Designing a helical minibinder for the bacterial protein YhbY

A protein surface rich in arginine poses a chemical problem. Its long, flexible, positively charged side chains are comfortable in water, and a binder must repay them for any water it displaces while also fitting the uncharged groups between them. Our target, the bacterial ribosome assembly RNA-binding protein YhbY, offers such a surface, built from helices, strands and loops.

The target sequence is: MDLTGKQRRVLRARAQRLKPLVIVGEAGVGDGVLEEIRRCLAHHQLIKVRVNAADRAQREALIERIRTATDAELIARVGHVATLFRANPKRPPIPLG

The starting design, a 93-residue minibinder, is: SEELDDQVEDLANQVMESIGEIQSEDVSVNVEISQLEDLKEDAEKLLKKAKKSDDPEAKKRLVKRLKKILKLIDKLLKIARKKRKEIEKAQNQ

Co-folded model of the target and the binder:
Amino acid sequence: MDLTGKQRRVLRARAQRLKPLVIVGEAGVGDGVLEEIRRCLAHHQLIKVRVNAADRAQREALIERIRTATDAELIARVGHVATLFRANPKRPPIPLG
Amino acid sequence: SEELDDQVEDLANQVMESIGEIQSEDVSVNVEISQLEDLKEDAEKLLKKAKKSDDPEAKKRLVKRLKKILKLIDKLLKIARKKRKEIEKAQNQ
């Protein structure tokens, strides 16, 4: 899934007013949390996830695990909040230009 | 410049969310301090980018806004750290 810089900017702008749908605590990312994130991505395609690990290295590792396990694109990270995108052909596409 | 404006707006929105979360009893003060520390680092990186802008009007506007955001983050960090101290004292009694 190769997004251009322009496409990433479009997605970031669309995500601007979104609130996190999933909150991940310091206990990490188990199968239940990953499945919830997959369901959110399948339905919404563009979501925010808040990752509340206080240790930065742990938080970065959790975000990377989420990205790879859900096969999503990481569009942005601001504070503890990561913006994730995954197109779903069964849903109306988000216009990328 | 437009991308930098969007990034500063995203940062500002997250700082505003932190105001409400510091006042909430449902959010750990340690988590909110960590969030504010990340937002401070994000703001500092954006400030460096804004200072390198070739557009004098955008540079002046964005640097001024980011300095205001950084001042707010520092105030929120002081409030959150004071709250943490008060919680720790109550737990030790």

All structures and outcomes here are predictions, with no affinity measurements behind them.

The binder's second helix lies across the target's Val78, Gly79 and His80, with acidic side chains reaching Arg50, Arg56, Arg59 and Arg77. Its first helix touches the target's Gln16, Arg50, Val78 and Val81. Each variant is made from the running best and compared with it. Changed residues always belong to the binder.

The first variant changes serine 34 to tyrosine and leucine 39 to tyrosine, both in the second helix. Ser34 hydrogen-bonds to the target's Arg59, His80 and Ala54 backbone, while Leu39 rests against Val78 and Gly79. The pair is predicted to be severely damaging, and no reliable binding mode emerges. The rings may be too bulky, though either could be responsible.

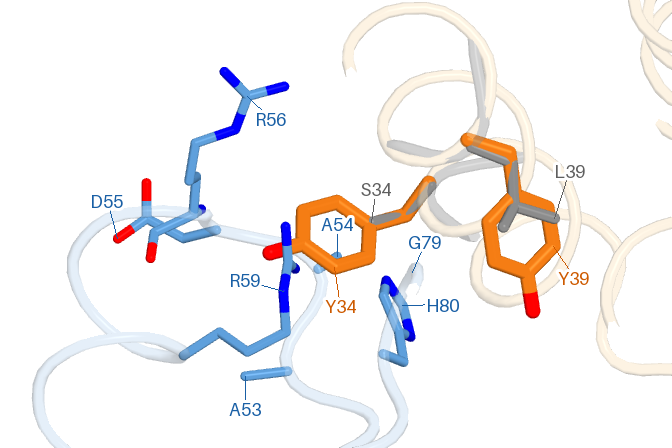
Serine 34 to tyrosine and leucine 39 to tyrosine, overlaid on the earlier pose near Ala54, Arg59, Gly79 and His80, with old side chains gray, new ones orange and target residues blue. Throughout, dashed lines are the polar contacts of just the one model drawn; the description keeps to bonds found in a majority of the models.

Next comes glutamine 35 to tryptophan. Gln35 lies against the target's Gly79 and His80, and hydrogen-bonds with His80 through both its side chain and its backbone. This variant ranks far lower, with no dependable placement on the target. A large, rigid indole probably cannot reproduce the way a slender amide reaches the loop's backbone.

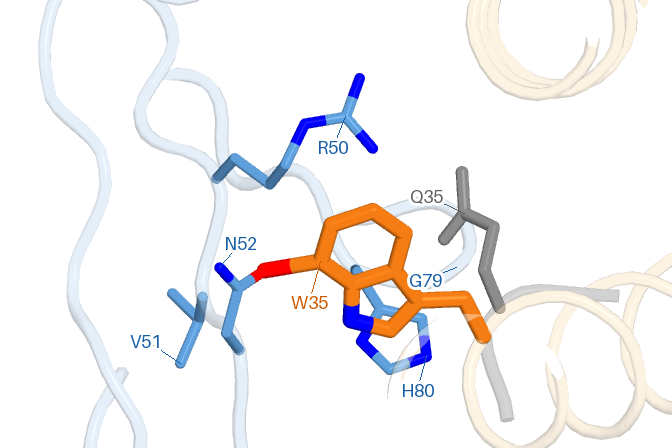
Glutamine 35 to tryptophan, with the target's Arg50, Asn52, Gly79 and His80.

Another variant combines glutamine 35 to leucine with glutamate 9 to methionine. Gln35 holds the target's His80, whereas Glu9, in the first helix, only grazes Gln16. Together they are predicted to strongly destabilize the complex, leaving its geometry uncertain. Leucine is near glutamine in size, so the loss may reflect missing hydrogen bonds, although Met9 could contribute.

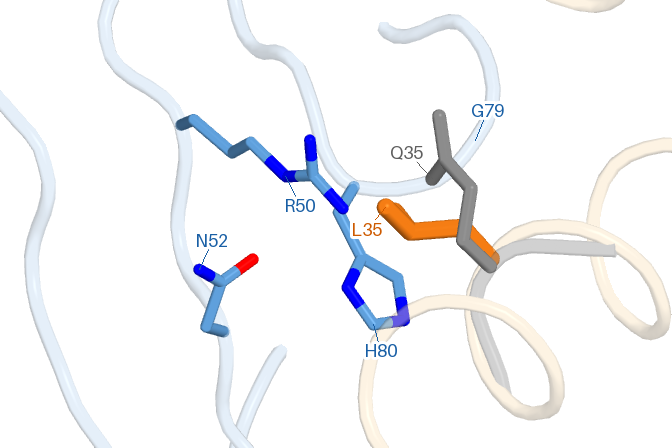
Glutamine 35 to leucine, overlaid on the earlier pose beside the target's Gly79 and His80.

Leucine 39 to glutamate puts a charge where the binder covers the target's Val78 and Gly79. The change is predicted to be highly deleterious, and the model finds no convincing complex. Even on a positive target, a carboxylate likely pays heavily for leaving water to sit against a nonpolar patch.

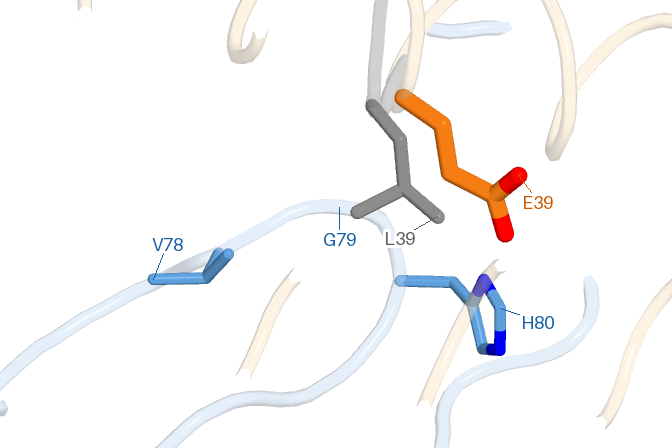
Leucine 39 to glutamate, next to the target's Val78, Gly79 and His80.

Aspartate 38 to asparagine keeps the shape of a side chain but removes its charge. Asp38 forms salt bridges with the target's Arg56 and Arg59 and leans on Gly79 and His80. Binding is predicted to be badly impaired, with no trustworthy pose. So small a change suggests that the charge itself matters between these arginines.

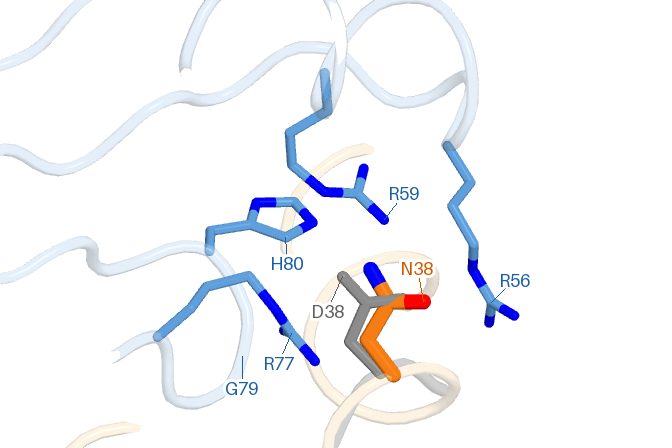
Aspartate 38 to asparagine, overlaid on the earlier pose among the target's Arg56, Arg59, Gly79 and His80.

One helical turn along is aspartate 42 to phenylalanine. Asp42 pairs with the target's Arg77 and hydrogen-bonds to the Gly79 backbone. The variant falls far below the running best and has no well-defined binding mode. A phenyl ring can make neither interaction, which plausibly explains the drop.

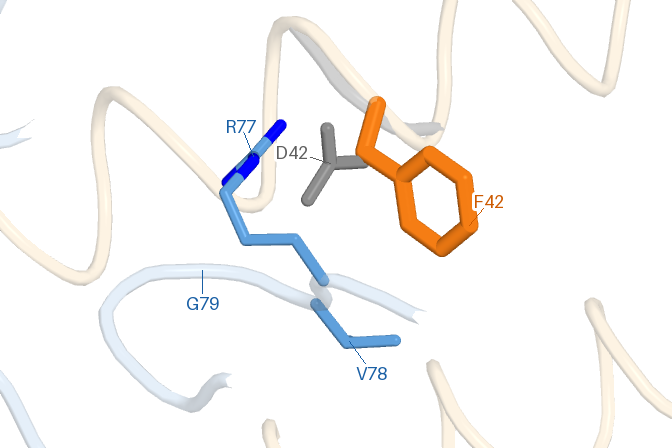
Aspartate 42 to phenylalanine, overlaid on the earlier pose by the target's Arg77, Val78 and Gly79.

Glutamine 14 to methionine is then paired with glutamine 35 to tryptophan. Gln14, in the first helix, rests on the target's Val78 and Val81, and Gln35 meets Gly79 and His80. The combination is predicted to be very damaging, with no credible docked structure. Trp35 does similar harm alone, so this says little about Met14.

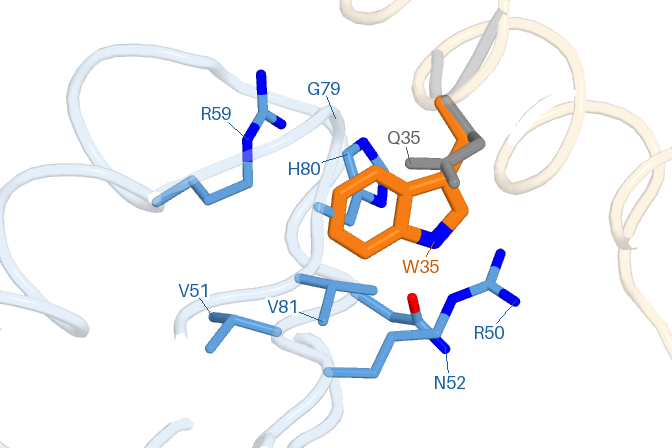
Glutamine 35 to tryptophan, overlaid on the earlier pose near the target's Asn52, Gly79, His80 and Val81.

Glutamate 32 to aspartate shortens a second-helix side chain that forms a salt bridge with the target's Arg50. The effect is predicted to be neutral, and the starting design stays in place. Asp32 makes no lasting contact with the target, so this particular bridge appears dispensable.

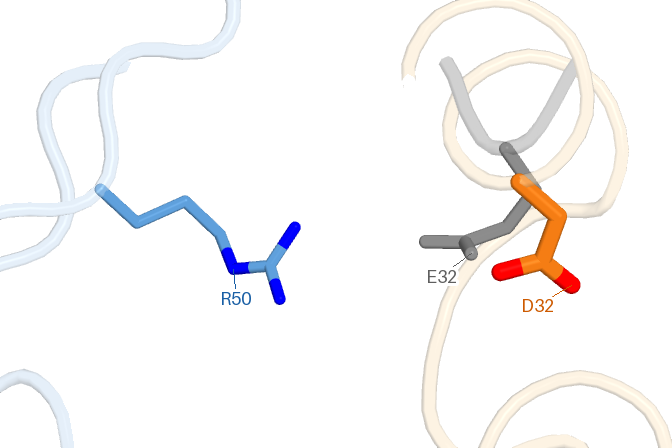
Glutamate 32 to aspartate, with the target's Arg50.

The next variant changes leucine 11 to methionine and glutamate 41 to aspartate. Leu11, in the first helix, brushes the target's Val78, and Glu41, in the second, pairs with Arg56. Both are predicted to be tolerated, without a gain worth carrying forward. The new residues keep those same contacts. Elsewhere, new interactions, including binder Asp10 with target Lys48, may offset the lost bridges from Glu21 to Arg50 and Asp42 to Arg77.

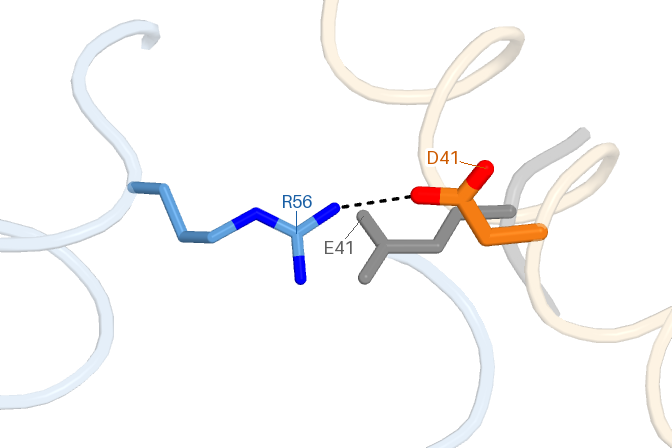
Glutamate 41 to aspartate, with the target's Arg56.

Glutamate 41 to leucine comes with aspartate 42 to glutamate. The original acids engage the target's Arg56 and Arg77 respectively, and Asp42 also reaches the Gly79 backbone. This variant ranks much lower, and its position on the target is unresolved. Removing one charge, lengthening its neighbor, or both could be the cause.

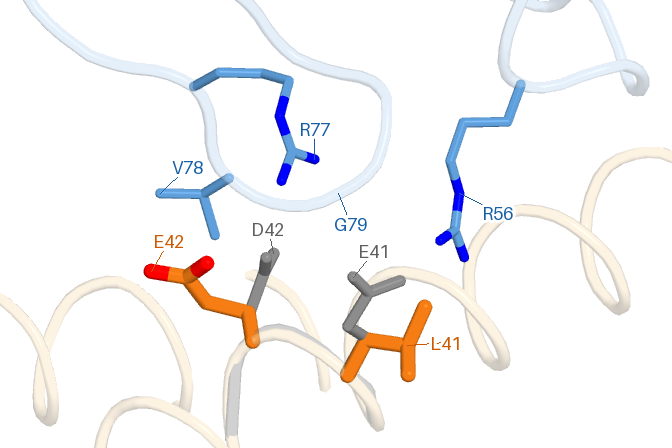
Glutamate 41 to leucine and aspartate 42 to glutamate, overlaid on the earlier pose near the target's Arg56, Arg77 and Gly79.

Valine 31 to histidine alters a second-helix residue that sits against the target's Asn52. The change is predicted to be beneficial, and this variant becomes the running best. His31 keeps the Asn52 contact and adds a hydrogen bond to Glu26, plus a backbone hydrogen bond to Arg50. An imidazole seems to suit these polar surroundings better than valine, which has no polar side-chain atoms. The gain comes despite lost salt bridges from binder Glu21, Asp38 and Asp42 to Arg50, Arg56 and Arg77 respectively.

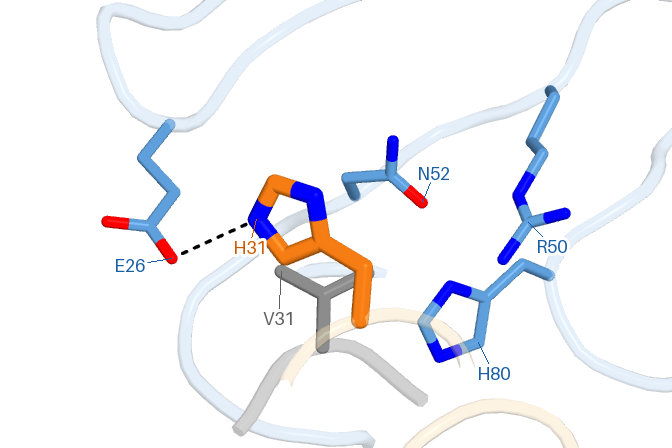
Valine 31 to histidine, among the target's Glu26, Arg50, Asn52 and His80.

With His31 in place, leucine 4 to alanine trims a first-helix residue that has no persistent target contact. The variant ranks about level and is not kept. Ala4 also stays clear of the target, which probably explains the indifference, although a few contacts shift, with binder Asp6 replacing Asp10 at the target's Gln16.

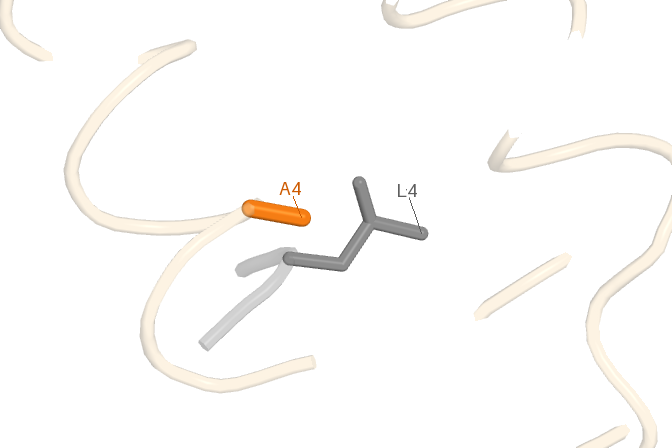
Leucine 4 to alanine, with no target residue near enough to show.

Glutamate 32 to alanine is tried alongside aspartate 42 to glutamate. Glu32 pairs with the target's Arg50, while Asp42 now engages Arg56 as well as the Gly79 backbone. The pair is predicted to destabilize the complex greatly, and no reliable pose remains. Since the Arg50 bridge seemed expendable earlier, suspicion falls on the extra length of Glu42, but that change is never tested alone.

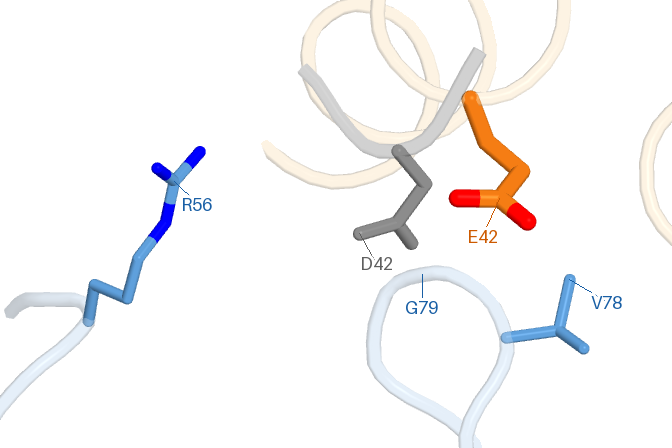
Aspartate 42 to glutamate, beside the target's Arg56, Val78 and Gly79.

Another pairing is glutamate 32 to glycine with serine 34 to phenylalanine. Glu32 reaches the target's Arg50, and Ser34 hydrogen-bonds to His80. The predicted effect is strongly deleterious, with no clear binding mode. Glycine tends to weaken helices, and phenylalanine puts bulk where a hydroxyl was, so either might be at fault.

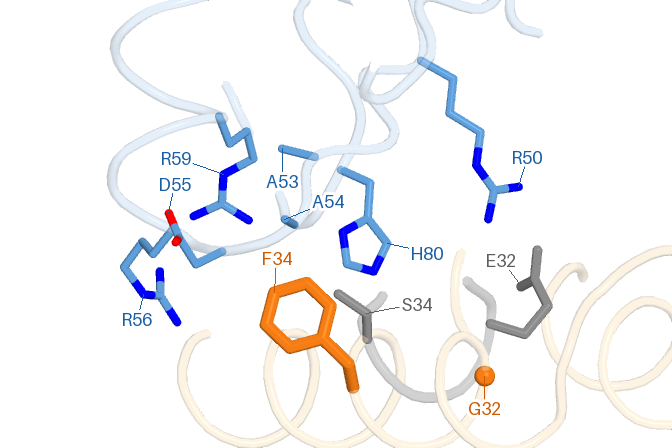
Glutamate 32 to glycine and serine 34 to phenylalanine, near the target's Arg50, Ala54, Arg59 and His80.

Aspartate 10 to isoleucine and serine 34 to asparagine involve both helices. Asp10 forms a salt bridge with the target's Arg12 and a hydrogen bond with Gln16, while Ser34 contacts His80. This variant ranks far lower and cannot be placed with confidence. Isoleucine cannot supply Asp10's polar interactions, and even asparagine may crowd position 34, but the effects cannot be separated.

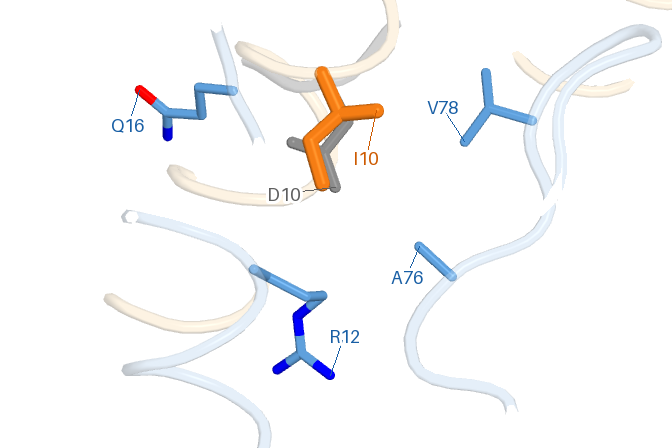
Aspartate 10 to isoleucine, near the target's Arg12, Gln16 and Val78.

Next are aspartate 6 to glutamate and aspartate 38 to tyrosine. Asp6, in the first helix, skims the target's Arg9 and Arg12. Asp38 pairs with Arg59 and nestles against Arg56, Gly79 and His80. The changes are predicted to impair binding sharply, leaving no dependable structure for the complex. Tyr38 is the likelier cause, since it removes the same charge that asparagine did.

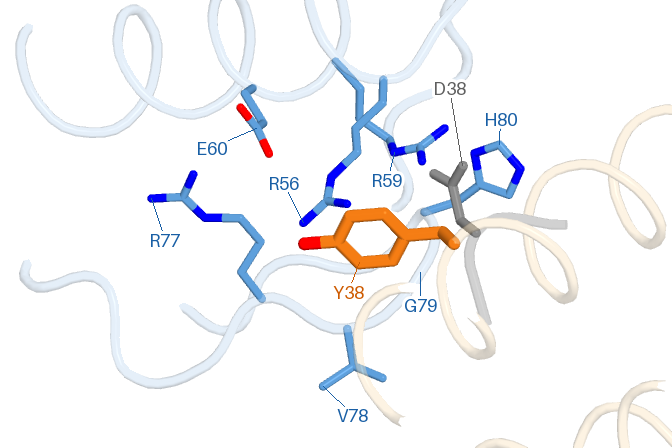
Aspartate 38 to tyrosine, among the target's Arg56, Arg59, Gly79 and His80.

Glutamine 7 to glutamate accompanies glutamine 14 to methionine in the first helix. Gln7 has no regular partner on the target, and Gln14 lies on Val78 and Val81. The pair is predicted to be advantageous, and both changes join His31 in the running best. Met14 covers the same valines, Glu7 makes no steady contact, and binder Ser34 and Asp38 regain their links to Arg59 and Arg56 respectively. Methionine may suit the nonpolar patch better, and added negative charge may help at a distance, but neither can be credited alone.

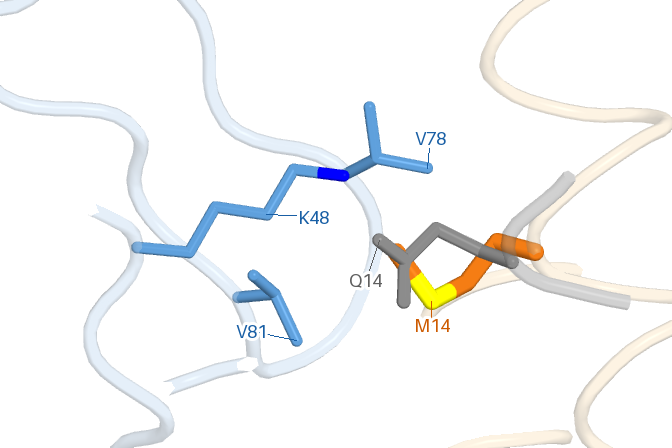
Glutamine 14 to methionine, with the target's Lys48, Val78 and Val81.

On this background comes glutamine 35 to tryptophan, where Gln35 still lies on the target's Gly79 and hydrogen-bonds with His80. It is predicted to be severely damaging, with no convincing pose. The gains elsewhere apparently cannot make up for losing this amide.

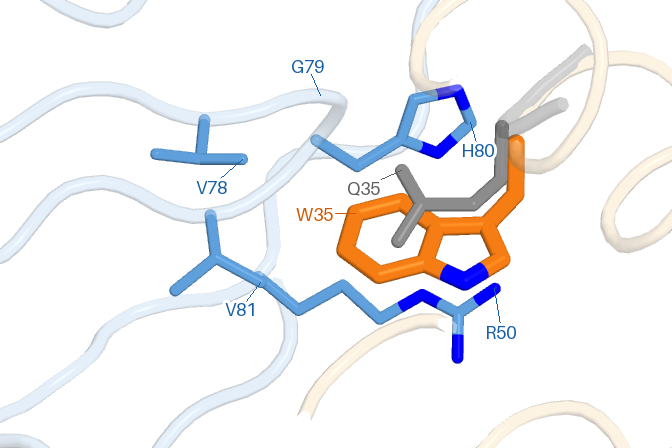
Glutamine 35 to tryptophan, near the target's Arg50, Gly79, His80 and Val81.

Serine 18 to asparagine is then combined with glutamine 35 to tryptophan. Ser18, in the first helix, has no stable target contact, while Gln35 grips the His80 loop. The variant ranks far lower, although here the contacts can be read. Asn18 just reaches His80, and Trp35 lies against Arg50 and His80 and hydrogen-bonds to Asn52. The hydrogen bonds from position 35 to His80 are gone, as are the His80 contacts of binder Ser34 and Asp38, suggesting that the indole disturbs its neighbors too.

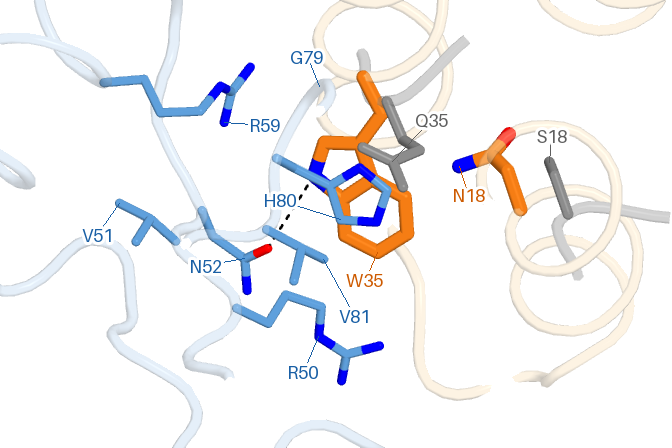
Serine 18 to asparagine and glutamine 35 to tryptophan, near the target's Arg50, Asn52, Gly79 and His80.

The overall best design carries glutamine 7 to glutamate, glutamine 14 to methionine and valine 31 to histidine. It ranks far higher than the start, and its interface is predicted with confidence.

Its sequence is: SEELDDEVEDLANMVMESIGEIQSEDVSVNHEISQLEDLKEDAEKLLKKAKKSDDPEAKKRLVKRLKKILKLIDKLLKIARKKRKEIEKAQNQ

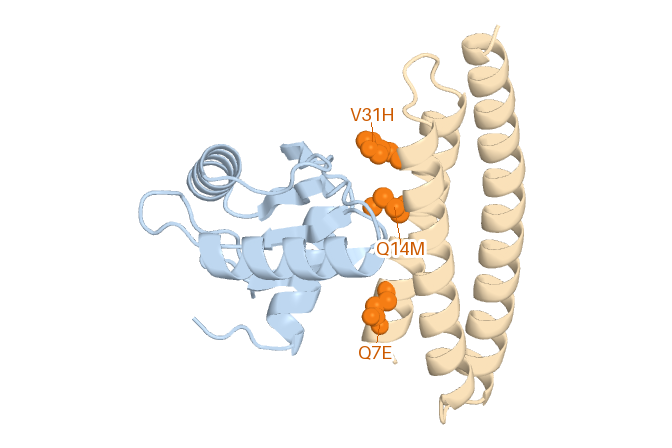
The final complex, with the target pale blue, the binder pale orange and the side chains that differ from the start as orange spheres.

The predictions favor a binder that fits closely around the target's Val78, Gly79 and His80. Its second helix carries the core, with an amide at Gln35 for the His80 backbone, a nonpolar Leu39 over Val78, and short acids at Asp38 and Asp42 for Arg56, Arg59 and Arg77. Histidine at 31 is favored for reaching Glu26. A small hydroxyl at 34 also looks preferable, though it is only ever changed alongside another residue.

In the first helix, the predictions favor Met14 over the target's valines, together with Glu7, while Glu2, Asp6 and Asp10 meet Arg9 and Arg12. There is some latitude at positions 4 and 11, and either acid serves at 32 and 41. The things to avoid are aromatic bulk in the polar core, a charge at 39, and loss of the amide at 35 or the carboxylates at 38 and 42.